User: What is the target here, and where on it does the starting binder sit?
Target sequence: MVFESEHFGKINYKKSETIWMAKGLLGFEGSHQFILLSPEEQDPFKWLQSVDDESLAFLVIDPLLVKPDFNIDINPKDLAILECKNASDLIIYLLVTIPKGRIEQMTANLQAPIIINRANLHAIQLIINESGHITQYPIFKALEKKLSGDK
Starting nanobody sequence: EVQLVESGGGLVQPGGSLRLSCAASGVTFSFGIMGWFRQAPGKGREFVATHSRYGDSGRTNYADSVKGRFTISRDNAGNSVYLQMNSLRAEDTAVYYCLFSVVSGTRNLDDYAYWGQGTQVTVSS

Co-folded model of the target and the binder:
Amino acid sequence: MVFESEHFGKINYKKSETIWMAKGLLGFEGSHQFILLSPEEQDPFKWLQSVDDESLAFLVIDPLLVKPDFNIDINPKDLAILECKNASDLIIYLLVTIPKGRIEQMTANLQAPIIINRANLHAIQLIINESGHITQYPIFKALEKKLSGDK
Amino acid sequence: EVQLVESGGGLVQPGGSLRLSCAASGVTFSFGIMGWFRQAPGKGREFVATHSRYGDSGRTNYADSVKGRFTISRDNAGNSVYLQMNSLRAEDTAVYYCLFSVVSGTRNLDDYAYWGQGTQVTVSS
């Protein structure tokens, strides 16, 4: 399949790679179909690109790279939407915000992770109403330590 | 405050060589992407070369027009990047800009990058 992204130009993808976001994303509830772009040059950063809206893409990252103690409880209603049979099939991503021209001020949203079932590519965005799950968690220094070889 | 400072530009004859340097200050960029873009008069900014490092030895990428003539390198601390330019041609004449970024391949690169002020390279008899 071929899609023209405003951000990346022409994208070739297989229908089997399409992520189904059953409830969309907060503020974009009508956008249900996404693909995950993983350019090697910027690993571990990935893009979640809508294939319904050429202008819509989100930068995402694995929470364990920036907050190793990150943890969530997923209620049975959300597990049913994911059609989850094995918890080990669930992949978590955090939305990353980079303020324009201020890379060192990048943050991850701990309150609203994206959960993907890799077995069927069903996904949801959760909203966590617990203390300690803030929307603008600083990640630059954690990444610097993790990715520079500085232990 | 983050600053990128380029050096090493100048006037050179066709077939000659120059080495460009770029140093970052105000933050340590020990991971991510450093590289070079250039802009000739009346043209848009075009990709030249990048070095990306994310916990490994790094990856390099070059525009087809410079492959085999230009070599990008990056110091061990990751805050300086260099461009060795050999076999220079008149079409290499441009302002060369250094960048730091954490993403690549996006048309919105300016939203995700720091840019230097540029250094002039002129290849002329």

Model: The target is FliW, a flagellar assembly factor from the candidate division Zixibacteria bacterium, and the chain shown may be one domain of it. The site combines a greasy helix face (F140, L143, L147), a loop with E40, E41, Q42, P44 and F45, the strand residues W47 and L59, and charged spots at E4, K100, E104 and E144. In the nanobody, CDR1 meets the helix, CDR2 the E40–F45 loop, and CDR3 most of the rest. Numbering simply runs along each chain, not by an antibody scheme. Every structure and outcome here is computed, not measured, so experiments could disagree.

User: Trial 1 combines F31L/S101N/T106F. In the binder, F31 in CDR1 packs against the target's F140, L143, E144 and L147; in CDR3, S101 only grazes I103 and T106 rests on F8. Does this give better affinity than the best design so far, which is the start?

Model: No, much poorer affinity is predicted, so the start stays. The model finds no reliable placement for the variant, so there are no new contacts to read. Leucine probably fills the helix pocket less well than phenylalanine, but three mutations came together and none can be blamed alone.

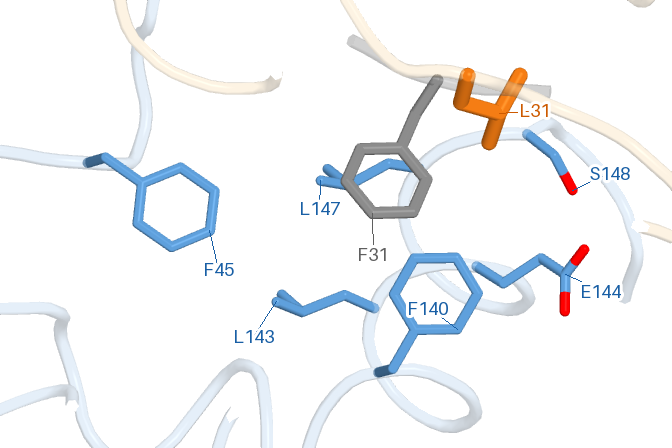
F31L in orange over the old F31 in gray, laid onto the earlier design's pose, with target residues F140, L143, E144 and L147 in blue. Dashes in these pictures mark polar contacts in a single prediction; only those that persist from model to model count as bonds in the text.

User: Trial 2 is R107T. In CDR3, R107 forms a salt bridge with the target's E4, hydrogen-bonds to the backbone of S5, and pairs backbone to backbone with H7 while packing on it. Does the variant lose affinity?

Model: Yes, a plain loss is predicted, and R107 stays. T107 keeps the backbone pairing with H7 and its side chain bonds to the backbone of E6, but the salt bridge is gone. The likely reason is that threonine is short and uncharged, so it cannot answer E4.

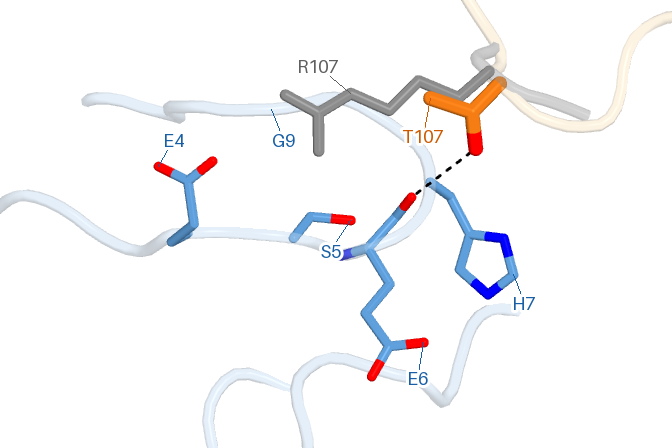
Close-up of R107T near target residues E4, S5, E6 and H7.

User: Trial 3 is S104G/T106P, both in CDR3. S104 bonds through its backbone to the target's Q42, and T106 packs on F8. Should we expect the binder to improve?

Model: No, a plain decline is expected, and the best design so far is unchanged. Both direct contacts survive: G104 still bonds to Q42 and P106 still meets F8. Elsewhere, V27 loses F140, F31 loses L143 and Y54 loses P44, while F29, V103 and R107 each gain a neighbor. Those contacts don't clearly explain the result. Glycine and proline both alter backbone freedom, which may matter.

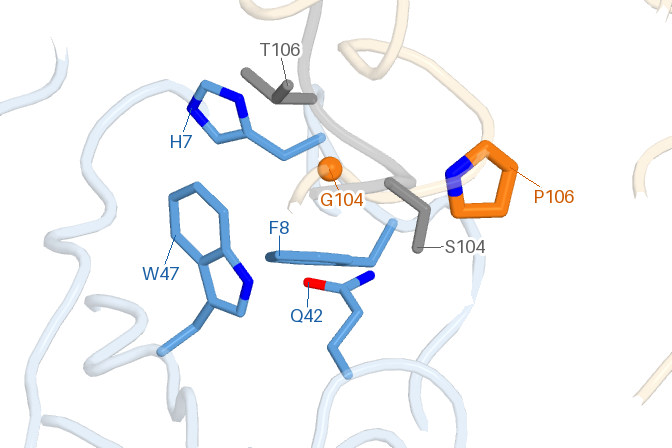
Close-up of S104G/T106P, with the old binder laid onto the new pose, near target residues H7, F8, Q42 and W47.

User: Trial 4 is T28Y/F29L/Y114F. In CDR1, T28 brushes the target's F140 and E144, and F29 packs on F140. In CDR3, Y114 packs on G101, R102 and I103, bonds to the backbone of G101 and I103, and bonds to E104. Is the affinity better than the best design so far?

Model: No, it is predicted to be far poorer, and the start remains the best. Again no dependable pose emerges. Phenylalanine lacks tyrosine's hydroxyl, so Y114F probably gives up those hydrogen bonds, but the two CDR1 mutations may share the blame.

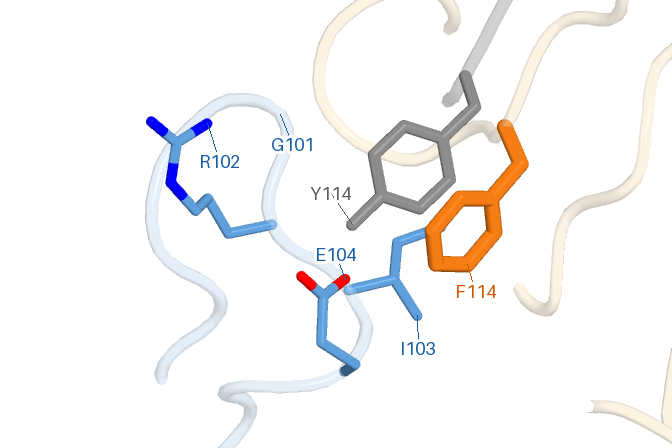
Close-up of Y114F beside target residues G101, R102, I103 and E104.

User: Trial 5 is V102F/G105D, in CDR3. V102 packs among the target's F45, I103 and M106, while G105 lightly touches H7 and F8. Is affinity lost?

Model: Yes, a large loss is predicted, and neither mutation is kept. The variant has no trustworthy pose. Phenylalanine may be too bulky where valine fits, and aspartate puts a charge near F8. The trial cannot separate the two.

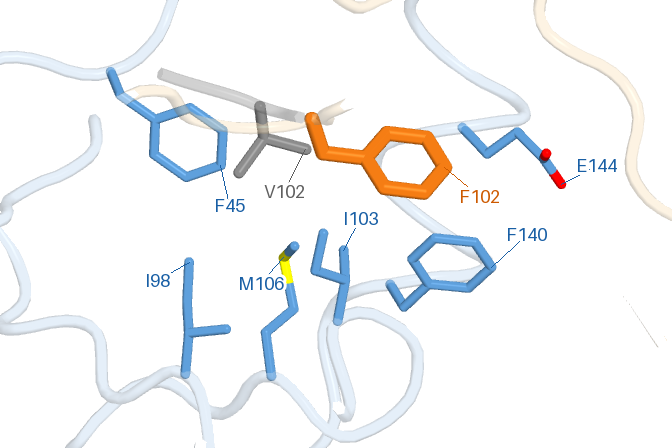
Close-up of V102F near target residues F45, I103 and M106.

User: Trial 6 is Y54W. In CDR2, Y54 packs along the target's E41, Q42, D43, P44 and F45. Should we expect improvement?

Model: Yes, a plain improvement is expected, and Y54W is carried forward. W54 still covers Q42 through F45, adds L147, and bonds through its side chain to the backbone of E41. Nearby, I33 now packs on E41 and Q42, and T50 bonds to E41. Tryptophan's larger aromatic surface likely suits this stretch.

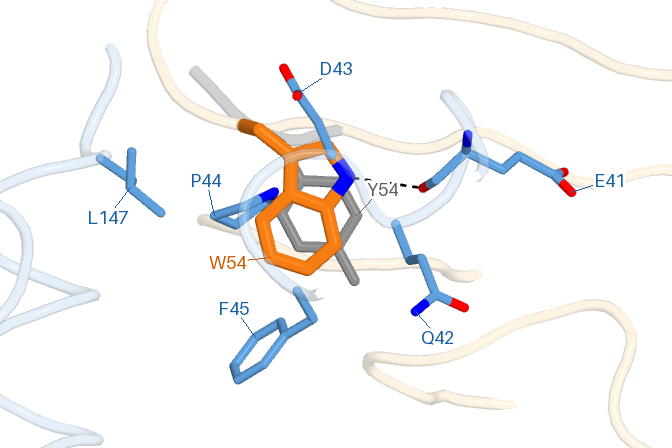
Close-up of Y54W near target residues E41, Q42, D43, P44, F45 and L147.

User: Trial 7 is S30F/F31Y/G105E. S30 grazes the target's E144 and L147, F31 fills the F140, L143, E144 and L147 pocket, and G105 lightly touches H7 and F8. Does this beat the best design so far?

Model: No, much poorer affinity is predicted, and the Y54W design stands. No credible pose is found. Tyrosine's hydroxyl may sit badly in a greasy pocket, though S30F or G105E could be just as responsible.

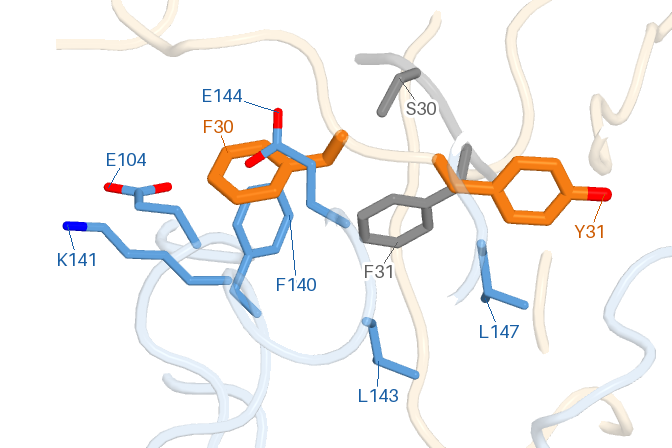
Close-up of S30F/F31Y, laid onto the earlier design's pose, near target residues F140, L143, E144 and L147.

User: Trial 8 is T106I/D111N, in CDR3. T106 packs on the target's F8, and D111 packs on K100 and forms a salt bridge with it. Does the variant lose affinity?

Model: No, it is predicted to gain, plainly, and both mutations are carried forward. I106 reaches H7, F8 and W47. N111 still packs on K100 without the salt bridge. W54 shifts too, gaining L65 and L143 but losing Q42 and its bond to E41, and T50 loses its own bond to E41. The greasier isoleucine probably helps beside F8 and W47, but the pair was never split.

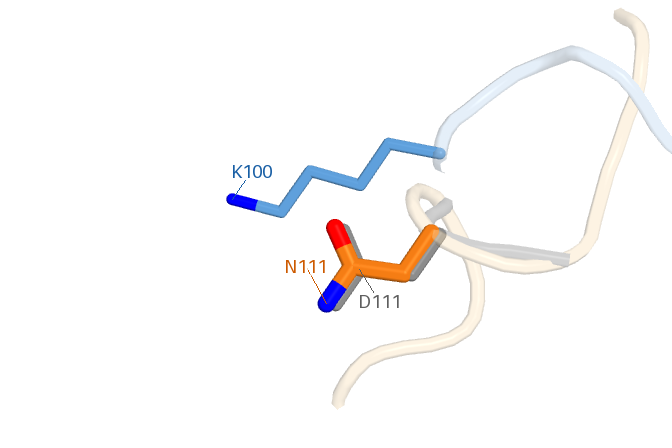
Close-up of D111N beside target residue K100.

User: Trial 9 is S52H. In CDR2, S52 packs on the target's E41 and bonds to its backbone. Would the binder improve?

Model: No, expect a plain decline, so S52 stays. H52 turns to E40, packing on it and bonding to it. Meanwhile I33 loses E41 and Q42, and N61 loses its bond to E41. The bulkier histidine probably disturbs its neighbors more than its new bond repays.

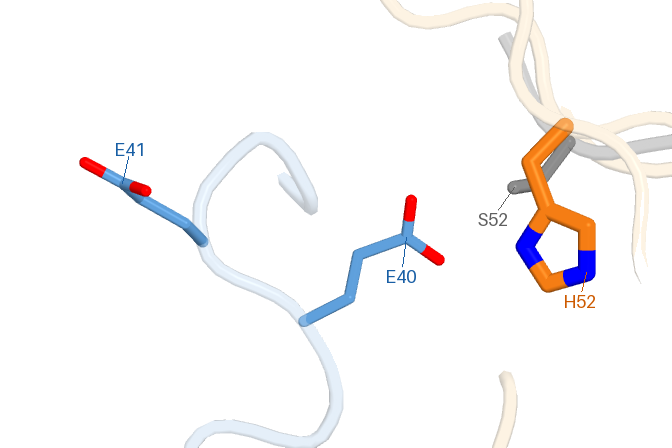
Close-up of S52H near target residues E40 and E41.

User: Trial 10 is F29Y. In CDR1, F29 packs on the target's F140. Does tyrosine give better affinity than the best design so far?

Model: No, plainly poorer affinity is predicted, and F29 stays for now. Y29 keeps F140 and adds packing and a hydrogen bond to E104. However, W54 loses L65 and L143 while regaining Q42, and Y114 trades R102 for E104. The contacts alone don't settle why this is worse.

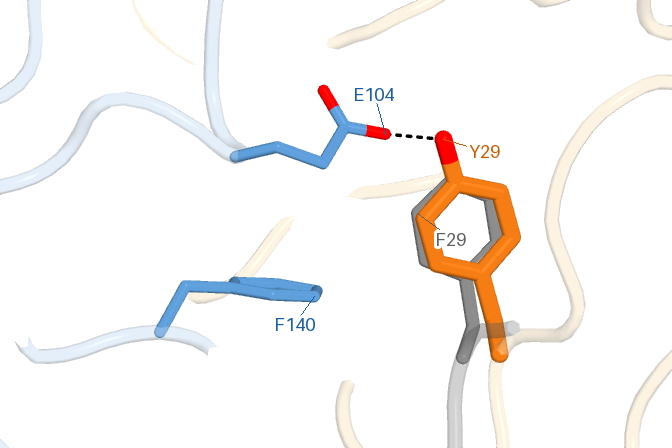
Close-up of F29Y near target residues E104 and F140.

User: Trial 11 is F29Y/S30R/Y114R. F29 packs on the target's F140, and S30 grazes E144 and L147. Y114 packs on G101, R102 and I103, and bonds to the backbone of I103 and to E104. Is affinity lost?

Model: No, a plain gain is predicted, and all three are carried forward. R30 packs on E144 and S148 and forms a salt bridge with D150. R114 forms one with E104 and bonds to the backbone of G101. Y29 makes the same contacts as in trial 10, where it did worse alone, so the gain depends on one or both arginines. Their positive charge likely suits this acidic edge.

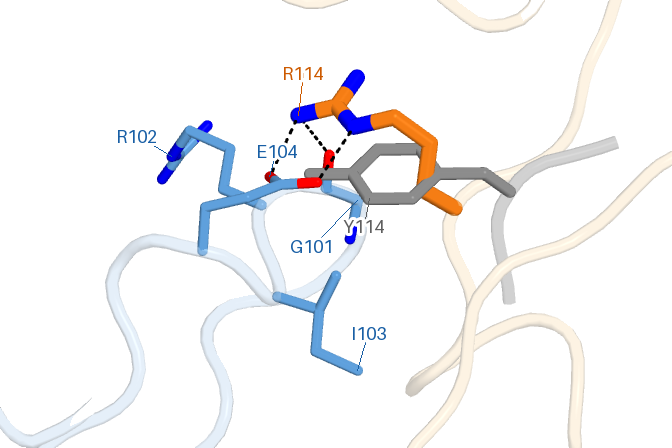
Close-up of Y114R near target residues G101, R102, I103 and E104.

User: Trial 12 is R30G/F31Y. R30 packs on the target's E144 and S148 and holds D150 by a salt bridge; F31 packs on M106, F140, L143, E144 and L147. Should we expect improvement?

Model: No, expect a large decline, so R30 and F31 stay. G30 has no steady contact, and Y31 keeps only L147. V27 also loses F140, and Y29 loses E104. Glycine cannot supply the lost charge, and the polar hydroxyl may not suit the pocket, but their shares are unknown.

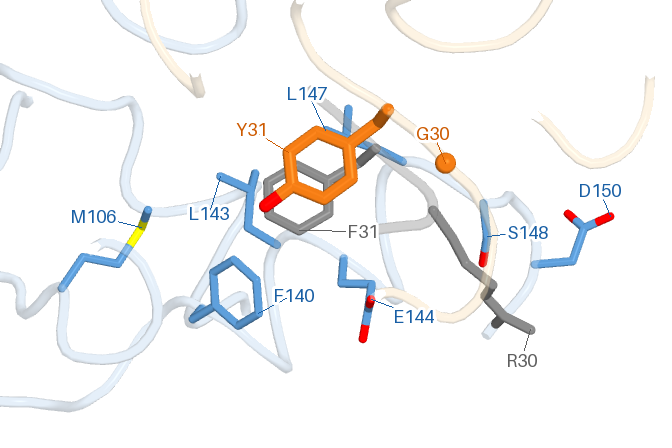
Close-up of R30G/F31Y near target residues M106, F140, L143, E144, L147 and D150.

User: Trial 13 is W54I/R107H/N108S. W54 packs on the target's Q42, P44, F45 and L147 and bonds to the backbone of E41. R107 has its E4 salt bridge and its S5 and H7 contacts, and N108 grazes H7. Is this better than the best design so far?

Model: No, far poorer affinity is predicted, and nothing changes in the best design. I54 packs only on E40. H107 keeps H7 and bonds to the backbone of E6, but loses E4, and S108 holds nothing steadily. Losing a broad aromatic and a salt bridge together plausibly hurts, though the trial cannot weigh them.

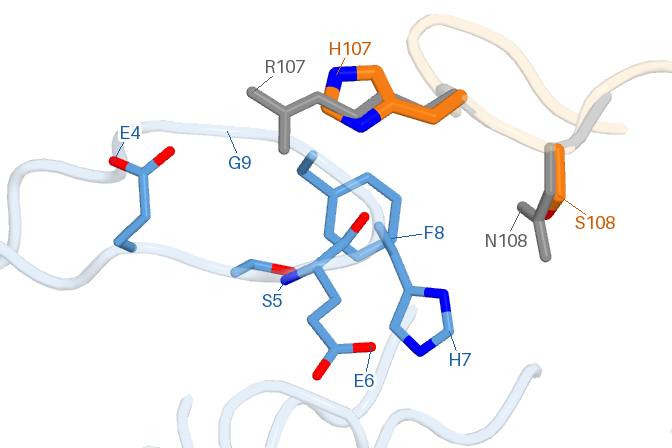
Close-up of R107H/N108S near target residues E4, S5, E6 and H7.

User: Trial 14 tests F31L alone. F31 still packs on the target's M106, F140, L143, E144 and L147. Does the variant lose affinity?

Model: Yes, a large loss is predicted, and F31 stays. L31 keeps only E144 and L147. V27 loses F140, T28 loses its bond to E144, and Y29 loses its packing on E104, while R107 gains a bond to the backbone of E6. This isolates the position: leucine, smaller and not aromatic, probably leaves the pocket underfilled.

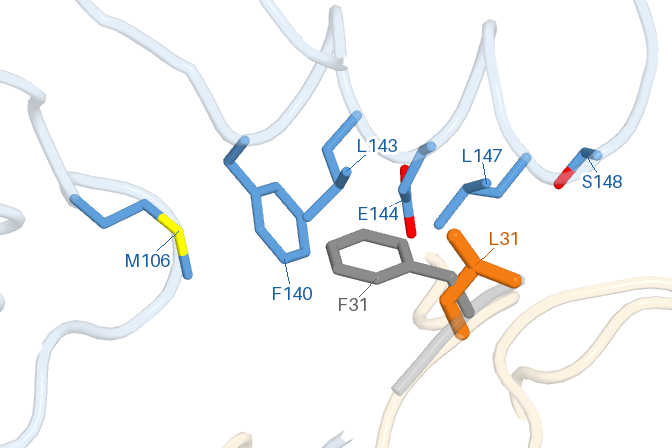
Close-up of F31L near target residues M106, F140, L143, E144 and L147.

User: Trial 15 is S52Y. S52 now touches the target's E41 only lightly. If we introduce tyrosine, should the binder improve?

Model: No, a plain decline is expected, and S52 stays. Y52 packs on E41 and bonds to the backbone of D43, and R59 gains E41. But I33 loses E41 and Q42, and T50 loses its bond to E41. As with histidine, the larger side chain seems to displace useful neighbors.

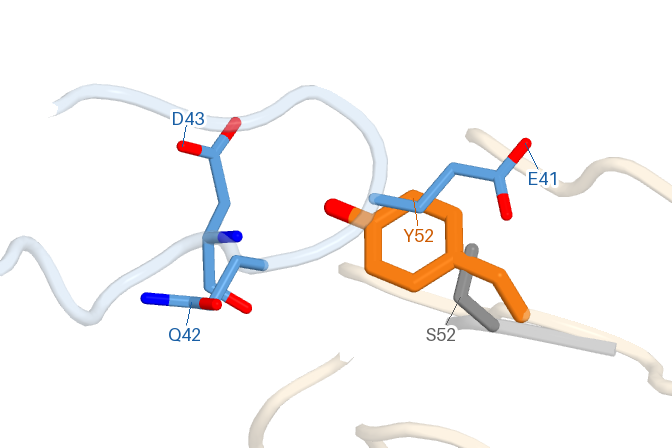
Close-up of S52Y near target residues E41, Q42 and D43.

User: Which design ends up best, and what does this target want from a binder?

Model: The best is the trial 11 design, carrying F29Y, S30R, Y54W, T106I, D111N and Y114R, and it is predicted to be far better than the start.
Best design sequence: EVQLVESGGGLVQPGGSLRLSCAASGVTYRFGIMGWFRQAPGKGREFVATHSRWGDSGRTNYADSVKGRFTISRDNAGNSVYLQMNSLRAEDTAVYYCLFSVVSGIRNLDNYARWGQGTQVTVSS

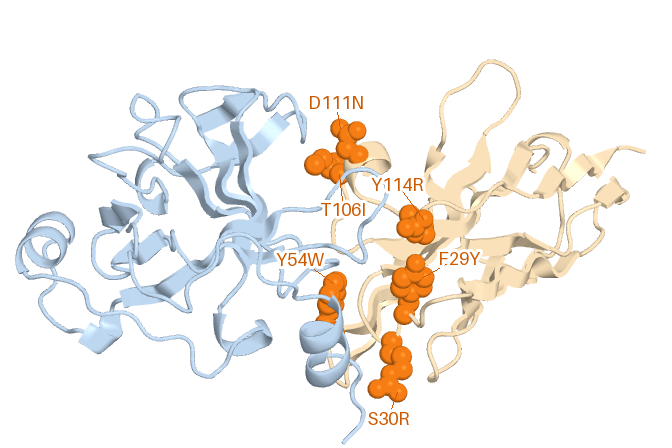
The whole complex, with the target in pale blue, the binder in pale orange, and the side chains that differ from the start as orange spheres.

User: And the lessons, position by position?

Model: The predictions favor an aromatic, nonpolar anchor at 31 for the target's helix pocket. Leucine fails there even alone, and tyrosine fails in both combinations that include it. At 54 they favor a broad aromatic along Q42–F45: tryptophan beats tyrosine, and isoleucine appears only in a losing trio. At 107, arginine answers E4; threonine alone is worse, and histidine does badly in company.

At 30 and 114, arginine looks well matched to D150 and E104, though the two arrived together, alongside F29Y, which is unfavorable alone in the earlier background. At 106, isoleucine suits the patch of H7, F8 and W47, with credit shared with D111N; phenylalanine and proline were tried only in losing combinations.

What to avoid is clearest at 52, where histidine and tyrosine each do worse than small serine. More tentatively, leave V102 and G105 alone: phenylalanine at 102 and acids at 105 appear only in failed combinations. A new contact is not enough if it costs the neighbors theirs.